# Designing a nanobody against an S4 domain protein

How can a binder grip a surface where acidic side chains, exposed loop backbone and small hydrophobic patches lie side by side? Burying a polar group costs it its water, so the binder must offer a replacement partner while still fitting closely against the nonpolar parts. The target that posed this problem was an RNA-binding S4 domain-containing protein from Actinomycetota, and the binder was a 120-residue nanobody. The structures and binding effects described here came from computation, not from experiment.

Target sequence: MTSEPVIEVPIHDDAIRLGQLLKLSGVVEDGAEARELIQTGRVSVDGEVETRRAHQVAPGSRVELPGVVLTVVHAGTES

Starting nanobody: QVQLQESGGGLVQPGGSLRLSCAASGSSLDVVRPGWYRQTPGNQRELVATISIDGITHYADSLKGRFTISRENAENTVYLQMNSLKPEDTAIYYCKYLVLISRTRPVRYWGQGTQVTVSS

Modelled complex:
């Protein structure tokens, strides 16, 4: 069950709120969709279900949701 | 380029059923998290359902129990079975495919929309 596509999401800060991460990655249409997925328990961060959209996610973290995996990376030096 | 063909909409009486389909054609790009959305006049497009590669589904809370999303094993067609339709389900239904061009840049492809009308 590991054939799901992986999207790298570069961030400029040391962390990003989970809800903003989903929006930034392009995998949801807006904040309402992000909130619904998170609050209904469909999103995990580093293997643990996270239901708080304000949870801070740092570079190096792996975020899973239905149909896709996000890996957070630090932007700025890989352009 | 990915092209999406939606079908299955139409006019139905309350309590009736429709099955929508969305077939993607074009390049053999990686498609992630296909789903269905709907829009009524004056409102933002809202999520209806999504399905993962492994068949794991998600539905908007307001629709739980009445709609079922599924996919063909070939990965390029998704279906939405809509049962017990209500006038409130009247909307334009859109399929969406996310396609990875690169590991950091998903691109959205939307269908043209199919009208579902549930008469009172």
């Amino acid at each position: 069950m590991t054939s799901e596509p992986v999207i790298e999401v570069p961030i400029h800060d040391d962390a990003i709120r989970l809800g903003q991460l989903l929006k930034l990655s392009g995998v949801v249409e807006d904040g309402a969709e992000a909130r619904e997925l998170i609050q209904t328990g469909r999103v995990s961060v580093d293997g643990e279900v996270e239901t708080r959209r304000a949870h801070q996610v740092a570079p190096g973290s792996r975020v899973e949701l239905p149909g896709v995996v996000l890996t957070v990376v630090h932007a700025g030096t890989e352009s | 380029q990915v092209q999406l063909q939606e079908s299955g909409g139409g006019l139905v009486q309350p309590g009736g059923s429709l099955r929508l389909s969305c077939a993607a054609s074009g390049s053999s790009l990686d498609v992630v998290r296909p789903g269905w959305y709907r829009q009524t006049p004056g409102n933002q497009r809202e999520l209806v359902a999504t399905i993962s590669i492994d068949g794991i589904t998600h539905y908007a809370d307001s629709l739980k129990g009445r709609f079922t999303i599924s996919r063909e094993n070939a990965e390029n067609t998704v279906y939405l079975q809509m049962n017990s339709l209500k006038p409130e389900d009247t909307a334009i239904y859109y399929c969406k495919y996310l396609v990875l061009i690169s590991r950091t840049r998903p691109v959205r492809y939307w269908g043209q929309g199919t009208q579902v009308t549930v008469s009172s």

Residues are numbered sequentially along each chain, not by an antibody convention. Each variant was made from the parent sequence, meaning the best design up to that point, and was compared with it. The starting nanobody could not be placed reliably on the target.

## L98F

The first variant replaced L98, in the nanobody's CDR3, with the larger, aromatic phenylalanine. The leucine had no known partner because the parent's placement was uncertain. The mutation was predicted to be damaging. The variant's placement was equally unsettled, so no contact could explain the result.

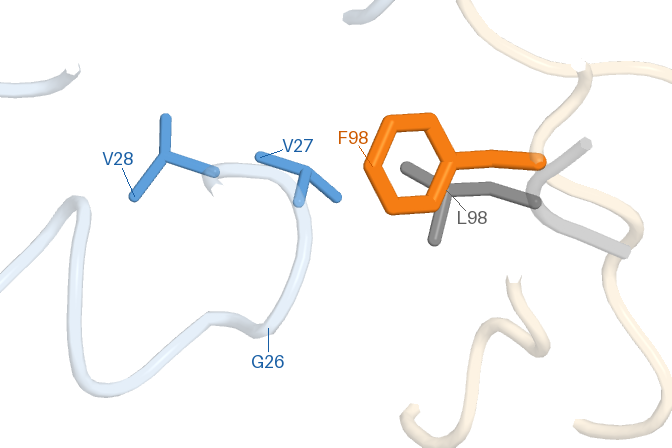
L98F near target G26, V27 and V28, with the old side chain in gray, the new one in orange and target residues in blue. In every panel, a dashed line is a polar contact in that particular model; the text goes by what most predictions agree on, which may be fewer bonds.

## H58Y

H58Y exchanged a CDR2 imidazole, whose contacts could not yet be assigned, for a longer phenolic side chain. This variant was predicted to bind worse. It too lacked a dependable binding mode, which left the cause open.

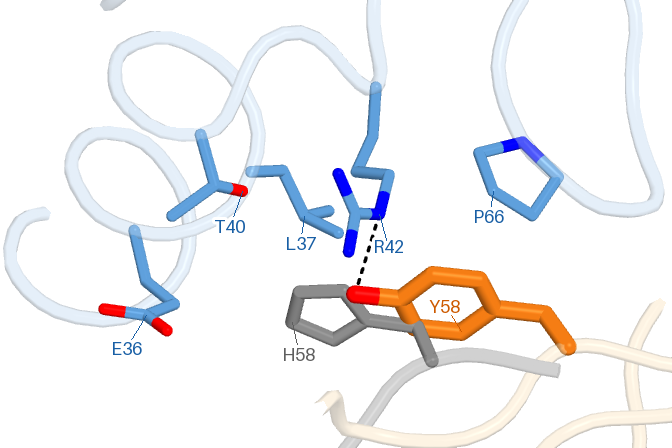
H58Y with target E36, L37, T40, R42 and P66.

## L100E

At CDR3 position 100, a leucine with no established partner became a negatively charged glutamate. Predicted binding worsened. An added acid might be unwelcome on an acid-rich target, but the complex was too uncertain to show any particular repulsion.

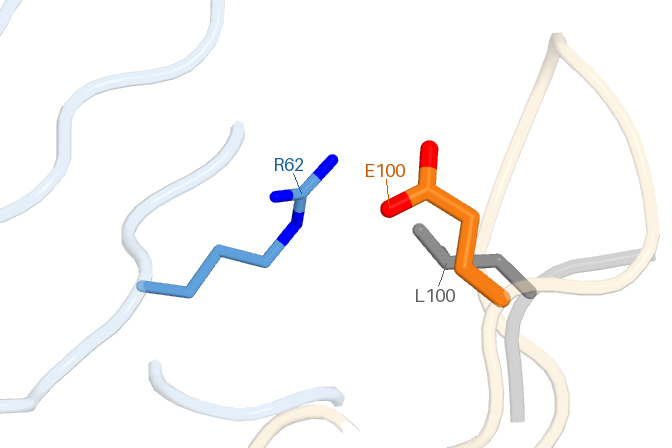
L100E and target R62, with the old binder laid onto the new pose.

## R103I

R103I removed a positive charge from CDR3 and put a branched hydrocarbon in its place. The arginine's partners were unknown at this stage. The change was predicted to be damaging, and the complex remained poorly defined. Losing attraction to the target's acids was a possible reason, though no contact demonstrated it.

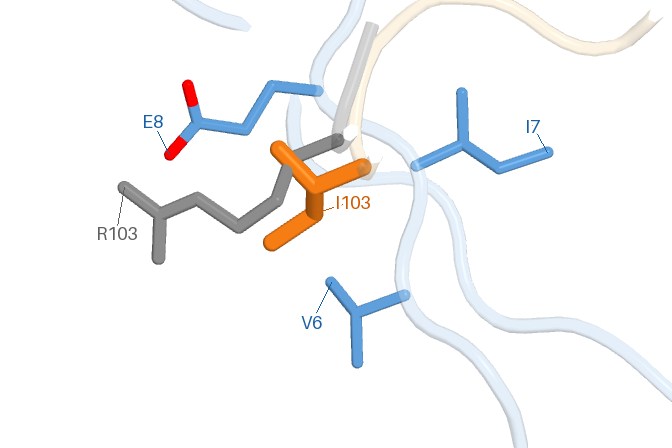
R103I beside target V6, I7 and E8.

## K96R

K96R kept the positive charge at the base of CDR3 but replaced an amine with a guanidinium group. Like its neighbors, the lysine had no assignable contacts. The variant was predicted to bind far better and became the parent sequence.

The nanobody now had a well-defined placement, in which R96 formed a salt bridge with target E29. Arginine reaches farther than lysine and presents a flat array of hydrogen-bond donors that matches a carboxylate well. That geometry may have helped settle the whole interface.

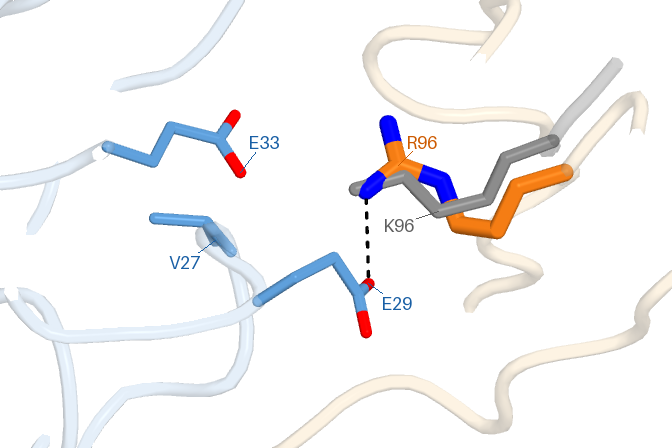
K96R with target V27, E29 and E33.

## D30H

In CDR1 of the K96R parent, D30 made no persistent contact with the target. Changing it to histidine was predicted to be damaging.

H30 packed against target P5, but nanobody Y37 lost its packing on target E33, and nanobody H58 lost its hydrogen bond to target R42. The new contact may have shifted the binder at the expense of more useful interactions elsewhere.

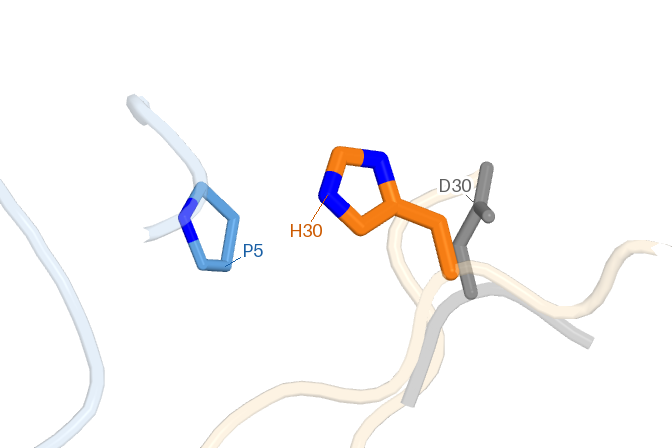
D30H next to target P5.

## P106A in the K96R parent

Nanobody P106 lay in CDR3 against target I7 and G26. Its replacement by alanine gave a variant predicted to bind far worse.

A106 had no lasting target contact, and neighboring R105 lost its hydrogen bond to the backbone of target L24. New packing of nanobody T104 on target E8, and of nanobody R108 on target E29, did not compensate. Proline provides both a nonpolar ring and a restrained backbone, and this parent may have depended on either.

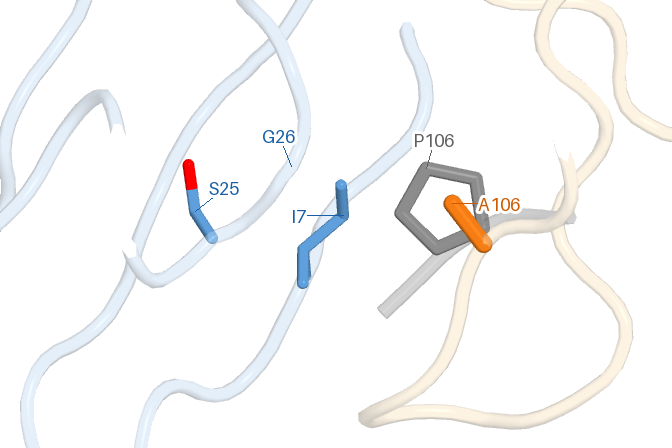
P106A with target I7, S25 and G26.

## I53N

I53, in CDR2, only grazed target S3 near the amino terminus. I53N replaced it with a polar residue of similar size. The mutation was predicted to be advantageous and was carried forward alongside K96R.

N53 lightly contacted target S3, E4 and P5, while R103 and T104 in CDR3 gained packing on target E8. An amide probably suited this exposed, polar segment better than a hydrocarbon did. The local contacts were faint, however, so the benefit may have come partly from how the rest of the nanobody settled.

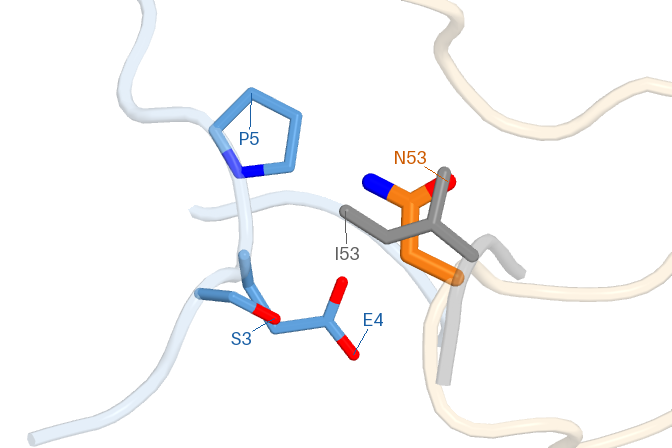
I53N beside target S3, E4 and P5.

## L98F in the K96R/I53N parent

L98F was tried again, now in a parent where the leucine could be seen packing on target V27. The prediction was for much worse binding.

F98 spread across target G26, V27 and V28. Nanobody R96 gained a salt bridge with target E33, and P106 and R108 added packing. However, R108 lost its hydrogen bonds to the backbone of target G26 and V28, and nanobody R103 came away from target E8. The ring seemed to be too bulky for the space, disturbing the polar contacts around it.

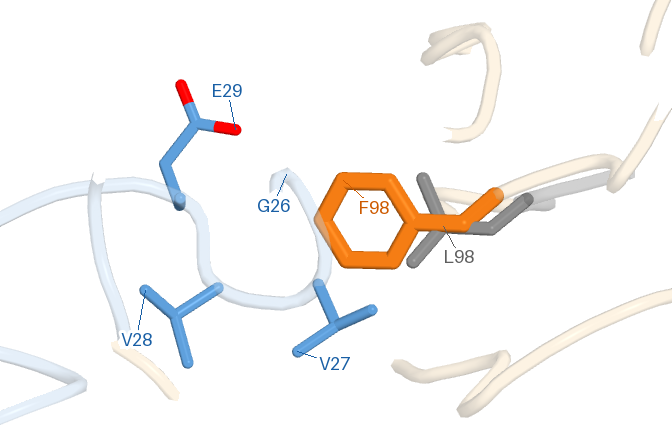
L98F with target G26, V27, V28 and E29.

## R108S

In the parent, R108 of CDR3 hydrogen-bonded to the backbone of target G26 and V28 and formed a salt bridge with target E29. Shortening it to serine was predicted to be severely damaging.

S108 merely brushed target G26. Nanobody R96 picked up interactions with target V27 and E33, but nanobody R33 lost its hold on target P66, G67 and V68. Serine had neither the reach nor the charge to engage backbone carbonyls and a carboxylate together, and losing that anchor probably unsettled CDR1 as well.

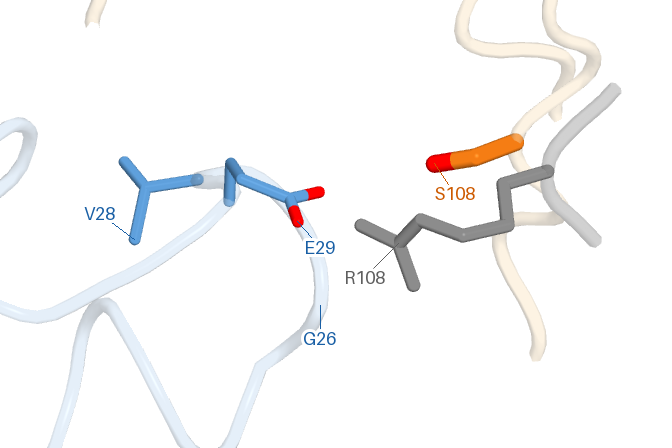
R108S with target G26, V28 and E29.

## T50G

T50G removed the side chain from a CDR2 residue that had no regular contact with the target. The variant was predicted to bind worse.

G50 made no such contact either. Nanobody S52 and I56 gained packing on target P66, and I56 also on target R42. Meanwhile, nanobody R33 lost contact with target G67 and V68, and nanobody H58 lost its hydrogen bond to R42. Threonine favors strand structure whereas glycine is flexible, so T50 may have helped by keeping its neighbors in position.

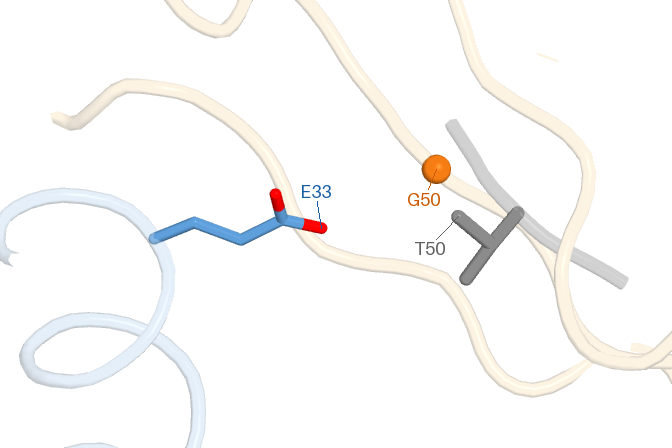
T50G near target E33.

## N53S

The asparagine introduced at position 53 rested lightly against target S3, E4 and P5. N53S kept the position polar but made it shorter. Binding was predicted to be worse.

S53 no longer stayed in touch with the target, and nanobody T104 lost its packing on target E8. Since asparagine had been preferred to both isoleucine and serine, the position appeared to need polarity together with enough length to reach the target.

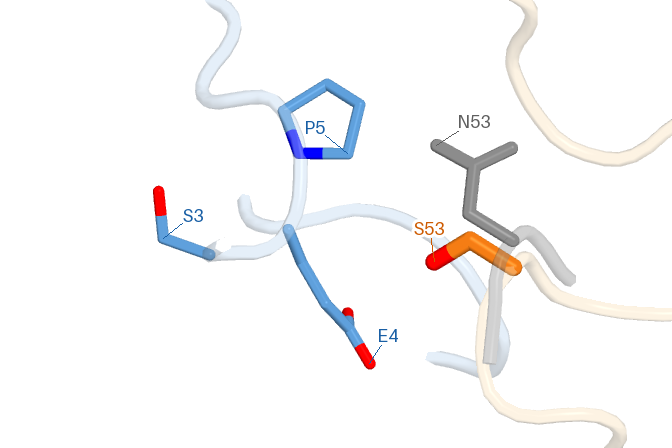
N53S with target S3, E4 and P5.

## R33W

Nanobody R33, in CDR1, hydrogen-bonded to the backbone of target V27 and P66, formed a salt bridge with target E33, and packed along target L65, P66, G67 and V68. It was mutated to tryptophan. The predicted damage was large.

W33 packed on target V27, L37, L65 and P66 but made none of the polar interactions. Nanobody I56 gained contact with P66, while R103 and T104 left target E8 and R108 lost its bond to the target V28 backbone. Arginine probably fitted because its aliphatic stem covered the hydrophobic patch while its charged tip satisfied the nearby oxygens. Tryptophan could do only the first job.

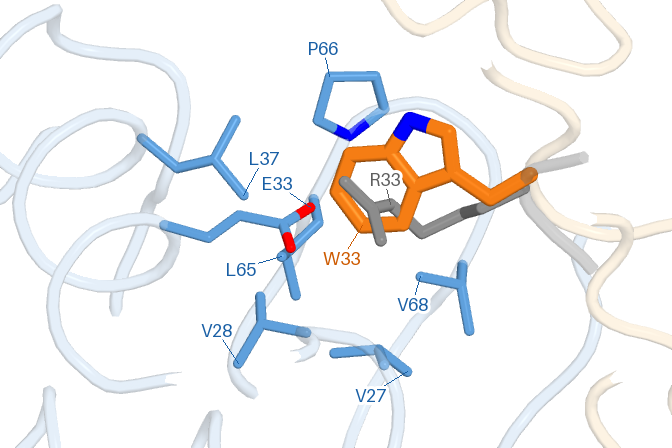
R33W among target V27, V28, E33, L37, L65, P66 and V68.

## I56F

I56 in CDR2 made only glancing contact with target R42. With phenylalanine in its place, the nanobody was predicted to bind far worse.

F56 packed on target E36 and R42, nanobody T50 engaged target E33, and nanobody D30 reached target P5. Against these gains, nanobody V32 lost P5, and nanobody R33 lost both its packing and its hydrogen bond at target P66. Accommodating the ring apparently moved CDR1 off a more valuable site.

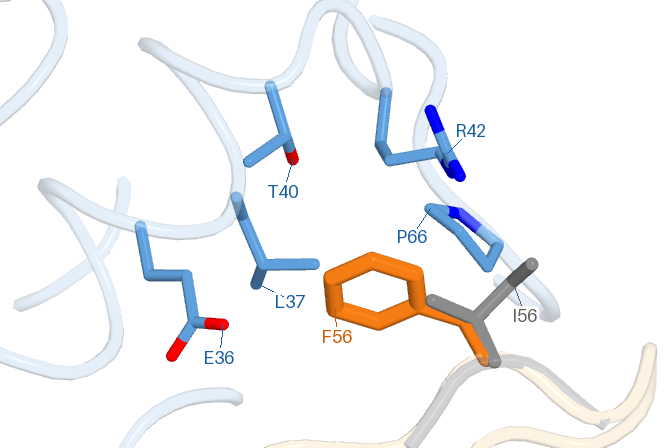
I56F with target E36, L37, T40, R42 and P66, showing the old binder laid onto the new pose.

## D54N

D54 placed a CDR2 carboxylate close to that of target E4. D54N kept nearly the same shape while removing the charge. The variant was predicted to bind better and became the new parent sequence.

N54 hydrogen-bonded to target E4, packed against it, and made another hydrogen bond to the backbone of target T2. The likely explanation was that an amide can donate hydrogen bonds where a carboxylate cannot, so a repelling neighbor became a partner.

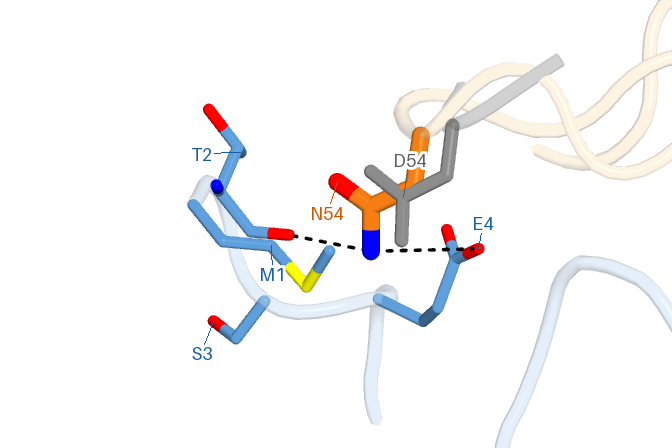
D54N with target M1, T2, S3 and E4.

## L98F in the K96R/I53N/D54N parent

In the updated parent, nanobody L98 still sat against target V27. L98F was once more predicted to be damaging, and by a wide margin.

F98 again covered target G26, V27 and V28. Nanobody V32 and P106 gained packing on V27, and R96 formed a salt bridge with target E33. This time framework residues Y37 and L47 lost their packing on E33, and nanobody R105 lost its bond to the target L24 backbone. The losses differed between parents, but both sets were consistent with an oversized side chain displacing its surroundings.

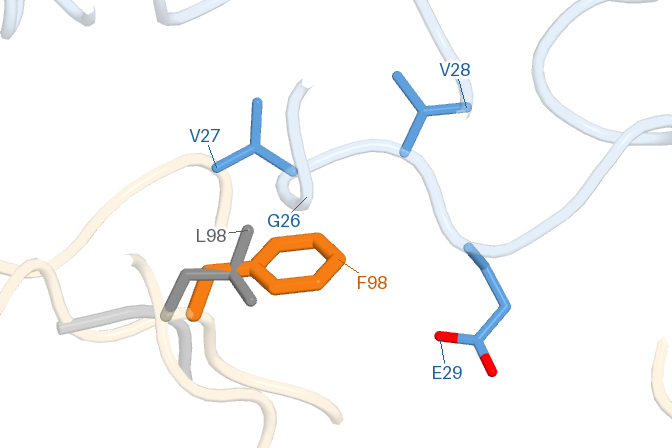
L98F against target G26, V27, V28 and E29.

## P106A in the K96R/I53N/D54N parent

Nanobody P106 continued to pack on target I7 and G26 when it was again changed to alanine. Here the mutation was predicted to be tolerated, leaving binding about the same, and the parent was kept.

A106 retained a slight contact with target I7, and nanobody T104 gained packing on target P10. R105 lost its bond to the target L24 backbone as it had before, so that loss alone could not explain the earlier penalty. The asparagines in CDR2 may have made the complex less dependent on the proline, although the contacts did not establish this.

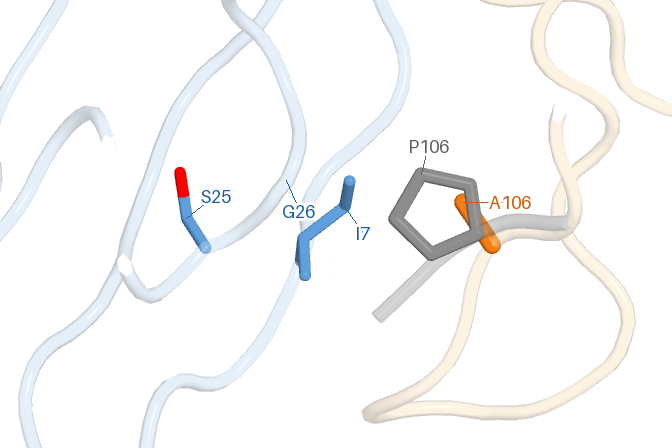
P106A near target I7, S25 and G26.

## The resulting design

The best design combined K96R, I53N and D54N. It was predicted to bind far better than the starting nanobody, and its interface was modelled with confidence.

Final nanobody: QVQLQESGGGLVQPGGSLRLSCAASGSSLDVVRPGWYRQTPGNQRELVATISNNGITHYADSLKGRFTISRENAENTVYLQMNSLKPEDTAIYYCRYLVLISRTRPVRYWGQGTQVTVSS

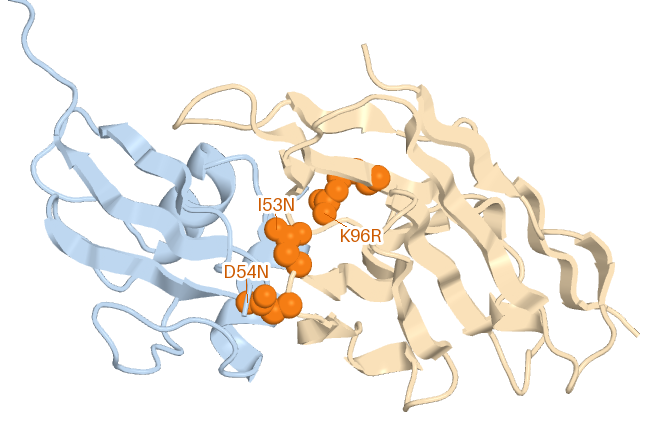
The whole final complex, with the target in pale blue, the nanobody in pale orange and the side chains that differ from the start as orange spheres.

## What the predictions favored at this site

The predictions favored arginines that met the target's acids and exposed backbone. Nanobody R96 and R108 converged on target E29, with R108 also bonding to the backbone of G26 and V28. Nanobody R33 linked target E33 to the backbone of V27 and P66 while covering the patch from L65 to V68. Lysine at 96, serine at 108 and tryptophan at 33 were all predicted to be much poorer choices.

Beside the target's amino terminus, neutral amides were preferred at nanobody positions 53 and 54, with enough reach to meet the segment and no negative charge next to target E4. Nonpolar contacts called for moderate size, with leucine at 98 against target V27 and isoleucine at 56 near target R42. Proline at 106 was the safer choice, though its importance depended on the parent. Nanobody H58 against target L37, R42 and P66, L100 against target I7, and R103 against target E8 also contributed contacts, but these positions were varied only before the binding mode was clear.

The predictions argued against phenylalanine at 56 or 98, histidine at 30 and glycine at 50. Several of these variants gained contacts and were still predicted to bind worse, so added packing was best avoided when it cost the hydrogen bonds and contacts already holding the nanobody in place.